Student: A tryptophan sits on a loop of this site. What surrounds it?

Tutor: Strands bearing hydrophobic and charged side chains, and a helix with a lysine and a tyrosine. The target is a DUF6883 domain-containing protein from Rubrobacter. All structures and changes in binding here are predictions, not measurements.

Student: The target sequence is: MGTGEPHPRSLPNYEAALLPEGKVRYPLRHPTKHHPFATLGFSEERGNWRELRAEIVEALPVHPATFRESTEWGRVYYVDIVIDGPAGKAAPARTGWIYLYGEDFRRLTTLYVKTTQWRRWEREGRI

The starting 85-residue minibinder is: NLTASEKFRQFMDEAVAAYTKAKNSGSQADKDKLRKLWEKFEASPEGKQVLKSISKKQLRWFYLMKDMYLDLMGEPVGDELDKLQ

This is the structural model for those sequences.
Amino acid sequence: MGTGEPHPRSLPNYEAALLPEGKVRYPLRHPTKHHPFATLGFSEERGNWRELRAEIVEALPVHPATFRESTEWGRVYYVDIVIDGPAGKAAPARTGWIYLYGEDFRRLTTLYVKTTQWRRWEREGRI
Amino acid sequence: NLTASEKFRQFMDEAVAAYTKAKNSGSQADKDKLRKLWEKFEASPEGKQVLKSISKKQLRWFYLMKDMYLDLMGEPVGDELDKLQ
């Protein structure tokens, strides 16, 4: 599959993506949303949110961005990615990004594992 | 005699401008003005009424901007945006 070149519709300016610690760690602290991350091997107990952040950053050029909405202040995109975890499993995840007009950075706003899609992909042998 | 939506847009225009100025200057004076703007709005009865009256899309954008403001100030982001999903 394509290597070395970014997806033609990848997140604009993904090299300058900002992933605040609080946004990356939030799902790991969440009482229910943490479960699929734990299955992948990411947890607050392991303290490995930086490895999760790295997986997200490395995935951005590989996948297309989907425009969600705009206002007079900016735009929101989704990038659906595949996260490879230290437990030897991979899962589809949604990442959400905000772009404020006049700003160069894309900021992570949303992160969750797409568990329904993950189970379907496992049944179909796609992951 | 502004509607809740018009008051919201007025606040958001001010919040985006103050954020951009503080980000670009990096000065404590601009950061202090940005903090005061957010604290005044959220503490006021009028601001609270606006937030009860606006659409879900408008409320998402409010908390998107609040997360950006908090990140600029070096403060923890909240979970309000997640609760709107």
């Amino acid at each position: 599959m394509g290597t070395g070149e970014p997806h033609p519709r990848s997140l604009p300016n993904y090299e300058a993506a900002l992933l605040p610690e609080g946004k990356v760690r939030y799902p790991l602290r969440h009482p229910t949303k943490h479960h699929p991350f734990a299955t992948l091997g990411f947890s607050e107990e392991r303290g490995n949110w930086r490895e999760l952040r790295a997986e997200i950053v490395e995935a951005l050029p590989v996948h297309p961005a989907t425009f969600r909405e705009s206002t007079e202040w900016g735009r929101v995109y989704y990038v659906d990615i595949v996260i490879d975890g230290p437990a030897g499993k991979a899962a589809p995840a949604r990442t959400g990004w905000i772009y404020l007009y006049g700003e160069d950075f894309r900021r992570l706003t949303t992160l969750y594992v797409k568990t329904t899609q993950w189970r379907r992909w496992e049944r179909e042998g796609r992951i | 005699n502004l509607t809740a939506s018009e008051k919201f847009r007025q606040f958001m225009d001010e919040a985006v401008a103050a954020y951009t100025k503080a980000k670009n200057s990096g000065s404590q004076a601009d950061k202090d003005k940005l903090r005061k703007l957010w604290e005044k709005f959220e503490a006021s009865p009028e601001g609270k009424q606006v937030l009860k009256s606006i659409s879900k899309k408008q409320l998402r954008w409010f908390y998107l901007m609040k997360d950006m403001y908090l990140d600029l100030m070096g403060e923890p982001v909240g979970d309000e945006l997640d609760k709107l999903q």

The binder's Phe8, in helix 1, rests against that tryptophan, target Trp73. Briefly, what does Phe8Leu do to predicted binding?

Tutor: It impairs it. Leu8 makes no steady contact, probably lacking the ring's reach. Binder Arg9 gains a salt bridge to target Glu72, but we keep the starting design.

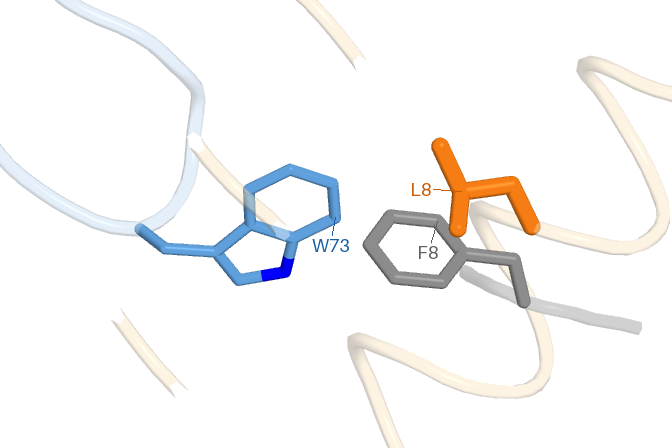
Phe8Leu beside target Trp73, with the old side chain gray, the new one orange and target residues blue. The close-ups each come from a single predicted structure, whose polar contacts are dashed; the text follows the consensus of the predictions, so the two can differ.

Student: Binder Met68, in helix 4, touches target Ile98, Leu100 and Arg107, while the loop residue Val77 touches target Lys23. After Met68Leu with Val77Tyr, how well does it bind?

Tutor: Probably better than before, so this becomes the working design. Leu68 keeps Leu100 and Arg107. Tyr77 lies against target Gly22 and Lys23 and hydrogen-bonds to the latter's backbone. That broader contact may help, but the changes come together, so neither gets sole credit.

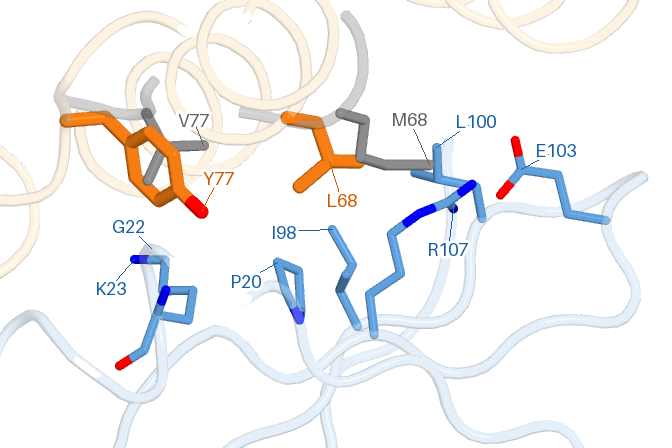
Met68Leu and Val77Tyr with target Gly22, Lys23, Ile98, Leu100 and Arg107.

Student: The binder's own Lys23, in helix 1, lies near target Arg107. What is the expected outcome of Lys23Tyr?

Tutor: Probably improved binding, and it joins the working design. Tyr23 nestles against target Phe105 and Arg107, plausibly replacing repulsion between positive charges with aromatic packing.

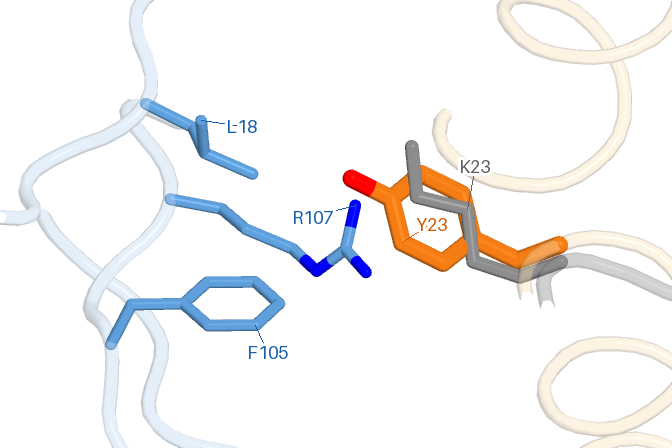
Lys23Tyr near target Phe105 and Arg107.

Student: Binder Met65, in helix 4, touches target Leu100. Is predicted binding enhanced by Met65Phe?

Tutor: No, diminished. Phe65 reaches target Trp73 as well as Leu100, but binder Trp61 loses its hydrogen bond to target Glu69, and binder Tyr23 leaves Arg107. The rigid ring may displace its neighbors. Met65 stays.

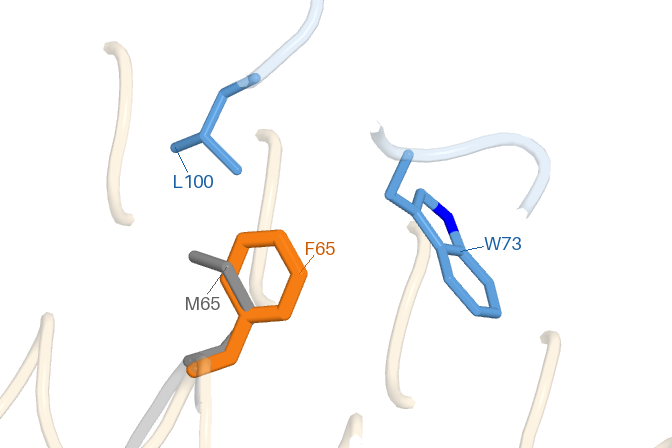
Met65Phe with target Trp73 and Leu100.

Student: Binder Glu75, in a loop, has no steady target contact. Is Glu75Asp predicted to be beneficial, detrimental or neutral?

Tutor: Strongly detrimental, so Glu75 stays. Asp75 makes no steady contact either, and the interface offers no explanation.

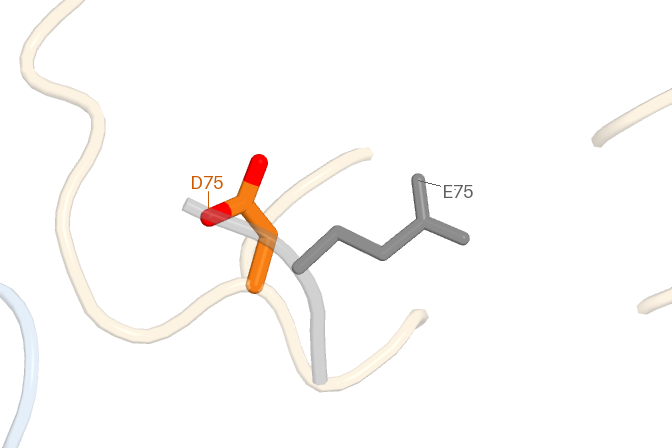
Glu75Asp, with no target residue close enough to draw.

Student: Binder Tyr19, in helix 1, touches target Leu100 and Arg107, hydrogen-bonding to the arginine. Would you expect Tyr19Ile to enhance affinity, reduce it or be neutral?

Tutor: About neutral, although Ile19 gives up those contacts, which suggests they are dispensable here. The working design keeps Tyr19.

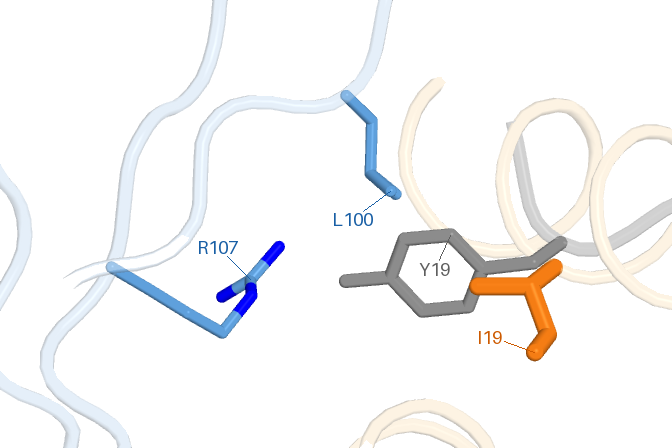
Tyr19Ile near target Leu100 and Arg107.

Student: Binder Gly78, in the loop, grazes target Tyr26, and Leu81, in helix 5, grazes target Lys23 and Thr109. What do Gly78Ala and Leu81Gly together do to predicted binding?

Tutor: They impair it severely, and both are dropped. The mutant has no reliable placement on the target. Removing a loop glycine could strain the backbone, and adding one could loosen the helix, but these effects can't be separated.

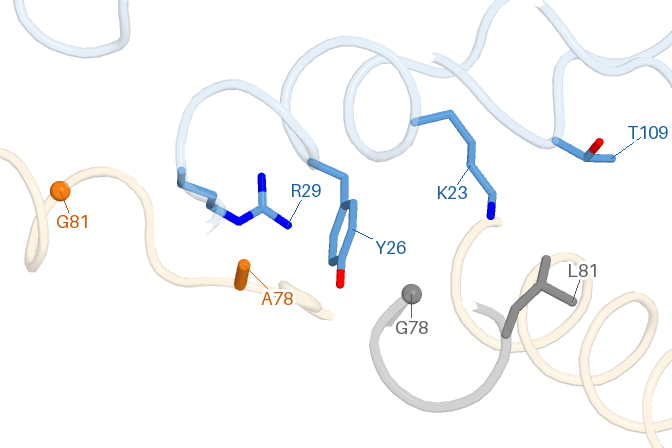
Gly78Ala and Leu81Gly laid onto the earlier design's pose, near target Lys23, Tyr26 and Thr109.

Student: Binder Met12, in helix 1, lies against target Trp73. After Met12Gln, how well does it bind?

Tutor: Probably far less well, so Met12 stays. The binding arrangement becomes uncertain. Glutamine is similar in size but polar, so the tryptophan likely needs a hydrophobic partner here.

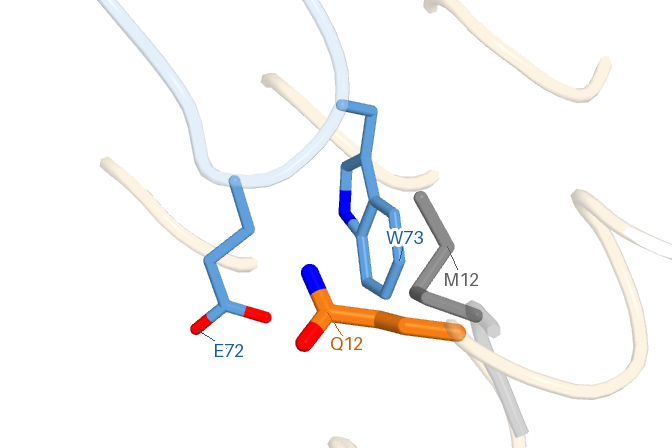
Met12Gln beside target Glu72 and Trp73.

Student: Binder Asp67, in helix 4, forms a salt bridge with target Lys23, and Tyr77 contacts that lysine and Gly22. What do you expect from Asp67Val with Tyr77Arg?

Tutor: Probably greatly diminished binding, and neither is kept. Val67 hardly reaches the lysine, while Arg77 brings a positive charge against it. Losing attraction and adding repulsion could both contribute.

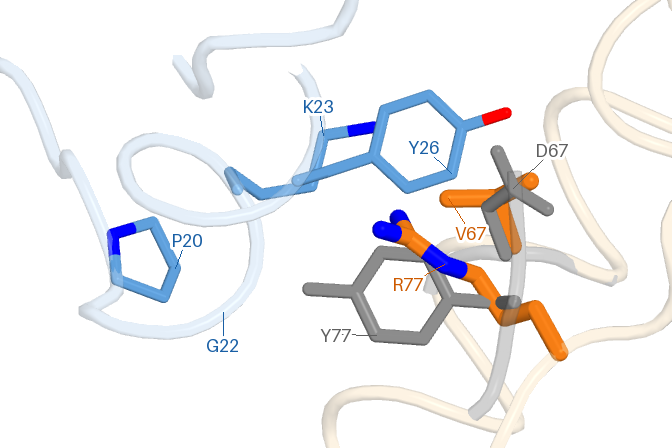
Asp67Val and Tyr77Arg near target Pro20, Gly22, Lys23 and Tyr26.

Student: Take that same salt bridge alone. Is modelled binding enhanced by Asp67Asn?

Tutor: No, diminished, so Asp67 stays. Asn67 only brushes target Lys23, and binder Tyr77 loses its Gly22 contact and backbone hydrogen bond. Asparagine has nearly aspartate's shape, so the charge probably matters.

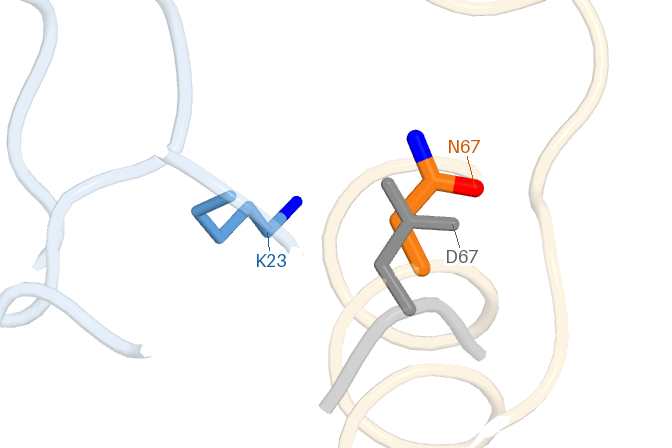
Asp67Asn beside target Lys23.

Student: And binder Tyr77, with its hold on target Gly22 and Lys23? Choose a predicted label for Tyr77Ala: beneficial, detrimental or neutral.

Tutor: Strongly detrimental. Ala77 has no lasting contact, presumably because a methyl group cannot cover the same surface or offer the hydrogen bond. We keep Tyr77.

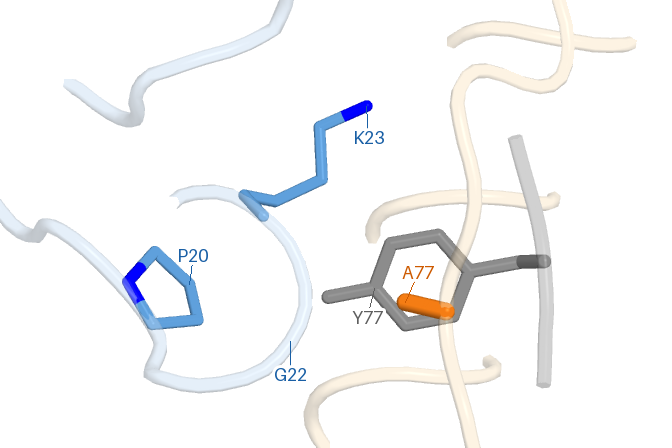
Tyr77Ala near target Pro20, Gly22 and Lys23.

Student: Binder Trp61, in helix 4, hydrogen-bonds to target Glu69 and packs against Thr71, Trp73, Gly74, Arg75, Val76 and Ile98. How would you classify Trp61Ser for predicted affinity?

Tutor: Sharply affinity-reducing, so Trp61 stays. Ser61 merely skims Thr71 and Trp73, and binder Lys57 loses target Glu69 and Ser70. The large indole appears to anchor this region.

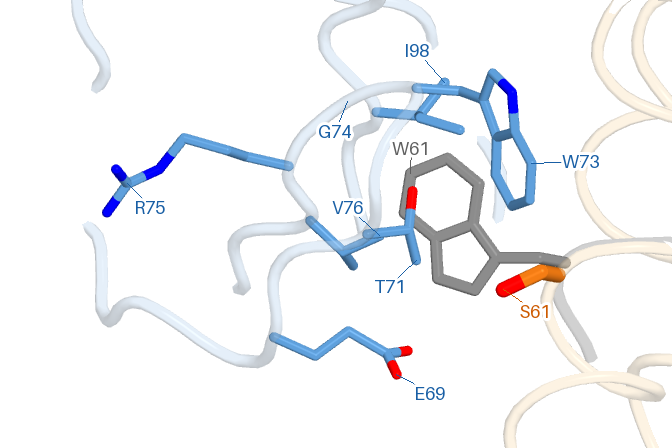
Trp61Ser with target Glu69, Thr71, Trp73, Val76 and Ile98.

Student: Binder Tyr19 contacts target Leu100 and Arg107, and Tyr77 the target's Gly22 and Lys23. Briefly, Tyr19Phe with Tyr77Glu and predicted binding?

Tutor: They impair it greatly, leaving no trustworthy pose, and both are discarded. Position 19 tolerates isoleucine while 77 suffers with alanine, so I suspect Tyr77Glu, though this mutant doesn't isolate it.

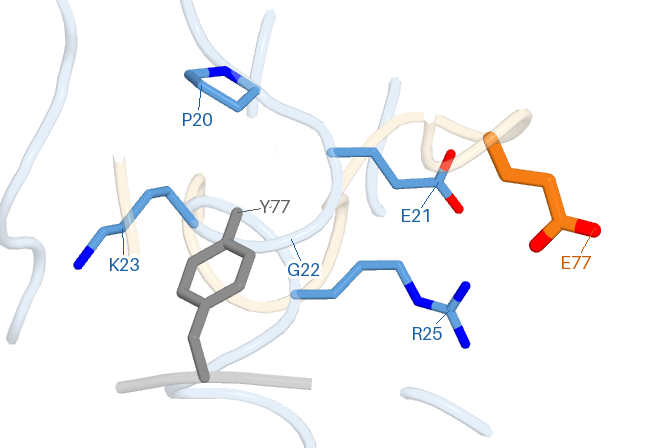
Tyr77Glu laid onto the earlier design's pose, near target Glu21, Gly22 and Lys23.

Student: Binder Thr20, in helix 1, makes no steady contact. After Thr20Lys, how well does it bind?

Tutor: Probably better than before, and the working design takes it. Lys20 hydrogen-bonds to the backbone of target Tyr101. Its length likely spans a gap that threonine cannot.

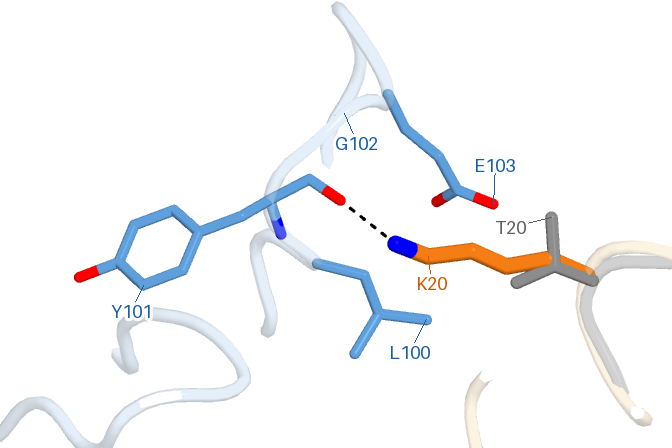
Thr20Lys near target Leu100, Tyr101, Gly102 and Glu103.

Student: Binder Arg60, in helix 4, forms a salt bridge with target Glu69. What is the expected outcome of Arg60Asn?

Tutor: Probably much weaker binding, so Arg60 stays. Asn60 just grazes target Arg68, and binder Trp61 loses its Glu69 hydrogen bond and Arg75 contact. The salt bridge may also steady that anchor.

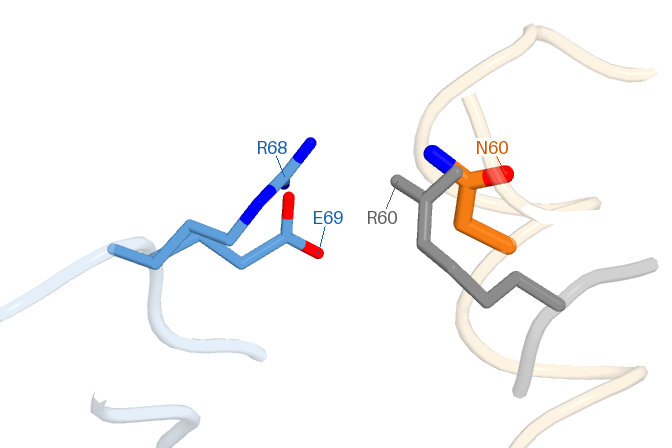
Arg60Asn near target Arg68 and Glu69.

Student: Binder Lys57, also in helix 4, touches target Glu69 and hydrogen-bonds to the Ser70 backbone, beside Arg60's salt bridge. Is predicted binding enhanced by Lys57Arg with Arg60Glu?

Tutor: No, greatly diminished, and neither is kept. Arg57 pairs with target Glu69 and Glu60 with target Arg68, but the Ser70 bond goes, as does Trp61's contact with Arg75. New salt bridges apparently don't replace the original geometry, though either change could be responsible.

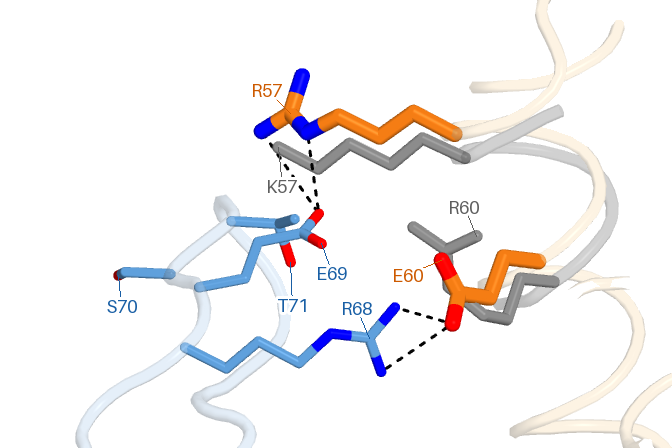
Lys57Arg and Arg60Glu with target Arg68, Glu69, Ser70 and Thr71.

Student: Which design is best overall?

Tutor: The one carrying Thr20Lys, Lys23Tyr, Met68Leu and Val77Tyr. It has a confidently modelled interface and far better predicted binding than the start.

Its sequence is: NLTASEKFRQFMDEAVAAYKKAYNSGSQADKDKLRKLWEKFEASPEGKQVLKSISKKQLRWFYLMKDLYLDLMGEPYGDELDKLQ

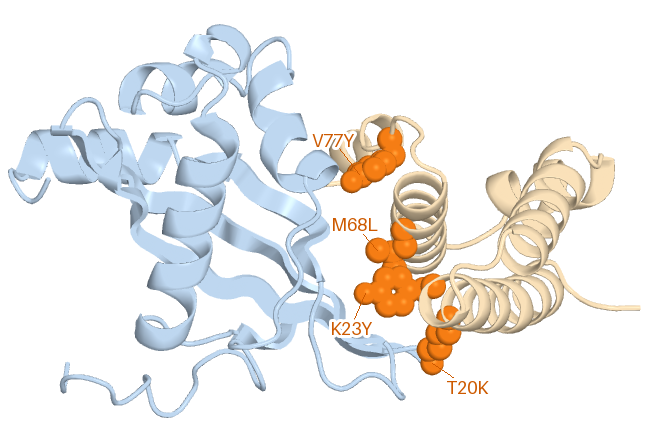
The final complex, with the target pale blue, the binder pale orange and the changed side chains as orange spheres.

Student: So what does this target want from a binder?

Tutor: The predictions favor hydrophobic cover for target Trp73, from binder Phe8, Met12 and Trp61, with Trp61 also spanning the neighboring strands. They favor binder Arg60 opposite target Glu69, and binder Asp67 and Tyr77 around target Lys23. At the edge, they favor tyrosine over lysine at binder position 23, facing target Arg107, and a long hydrogen-bond donor at 20, reaching the Tyr101 backbone. Binder position 19 is more forgiving.

They argue against shrinking the aromatic anchors, neutralizing binder positions 60 or 67, or putting glutamine at 12 or phenylalanine at 65. Even positions with little contact, including 75 and the pair 78 and 81, call for caution.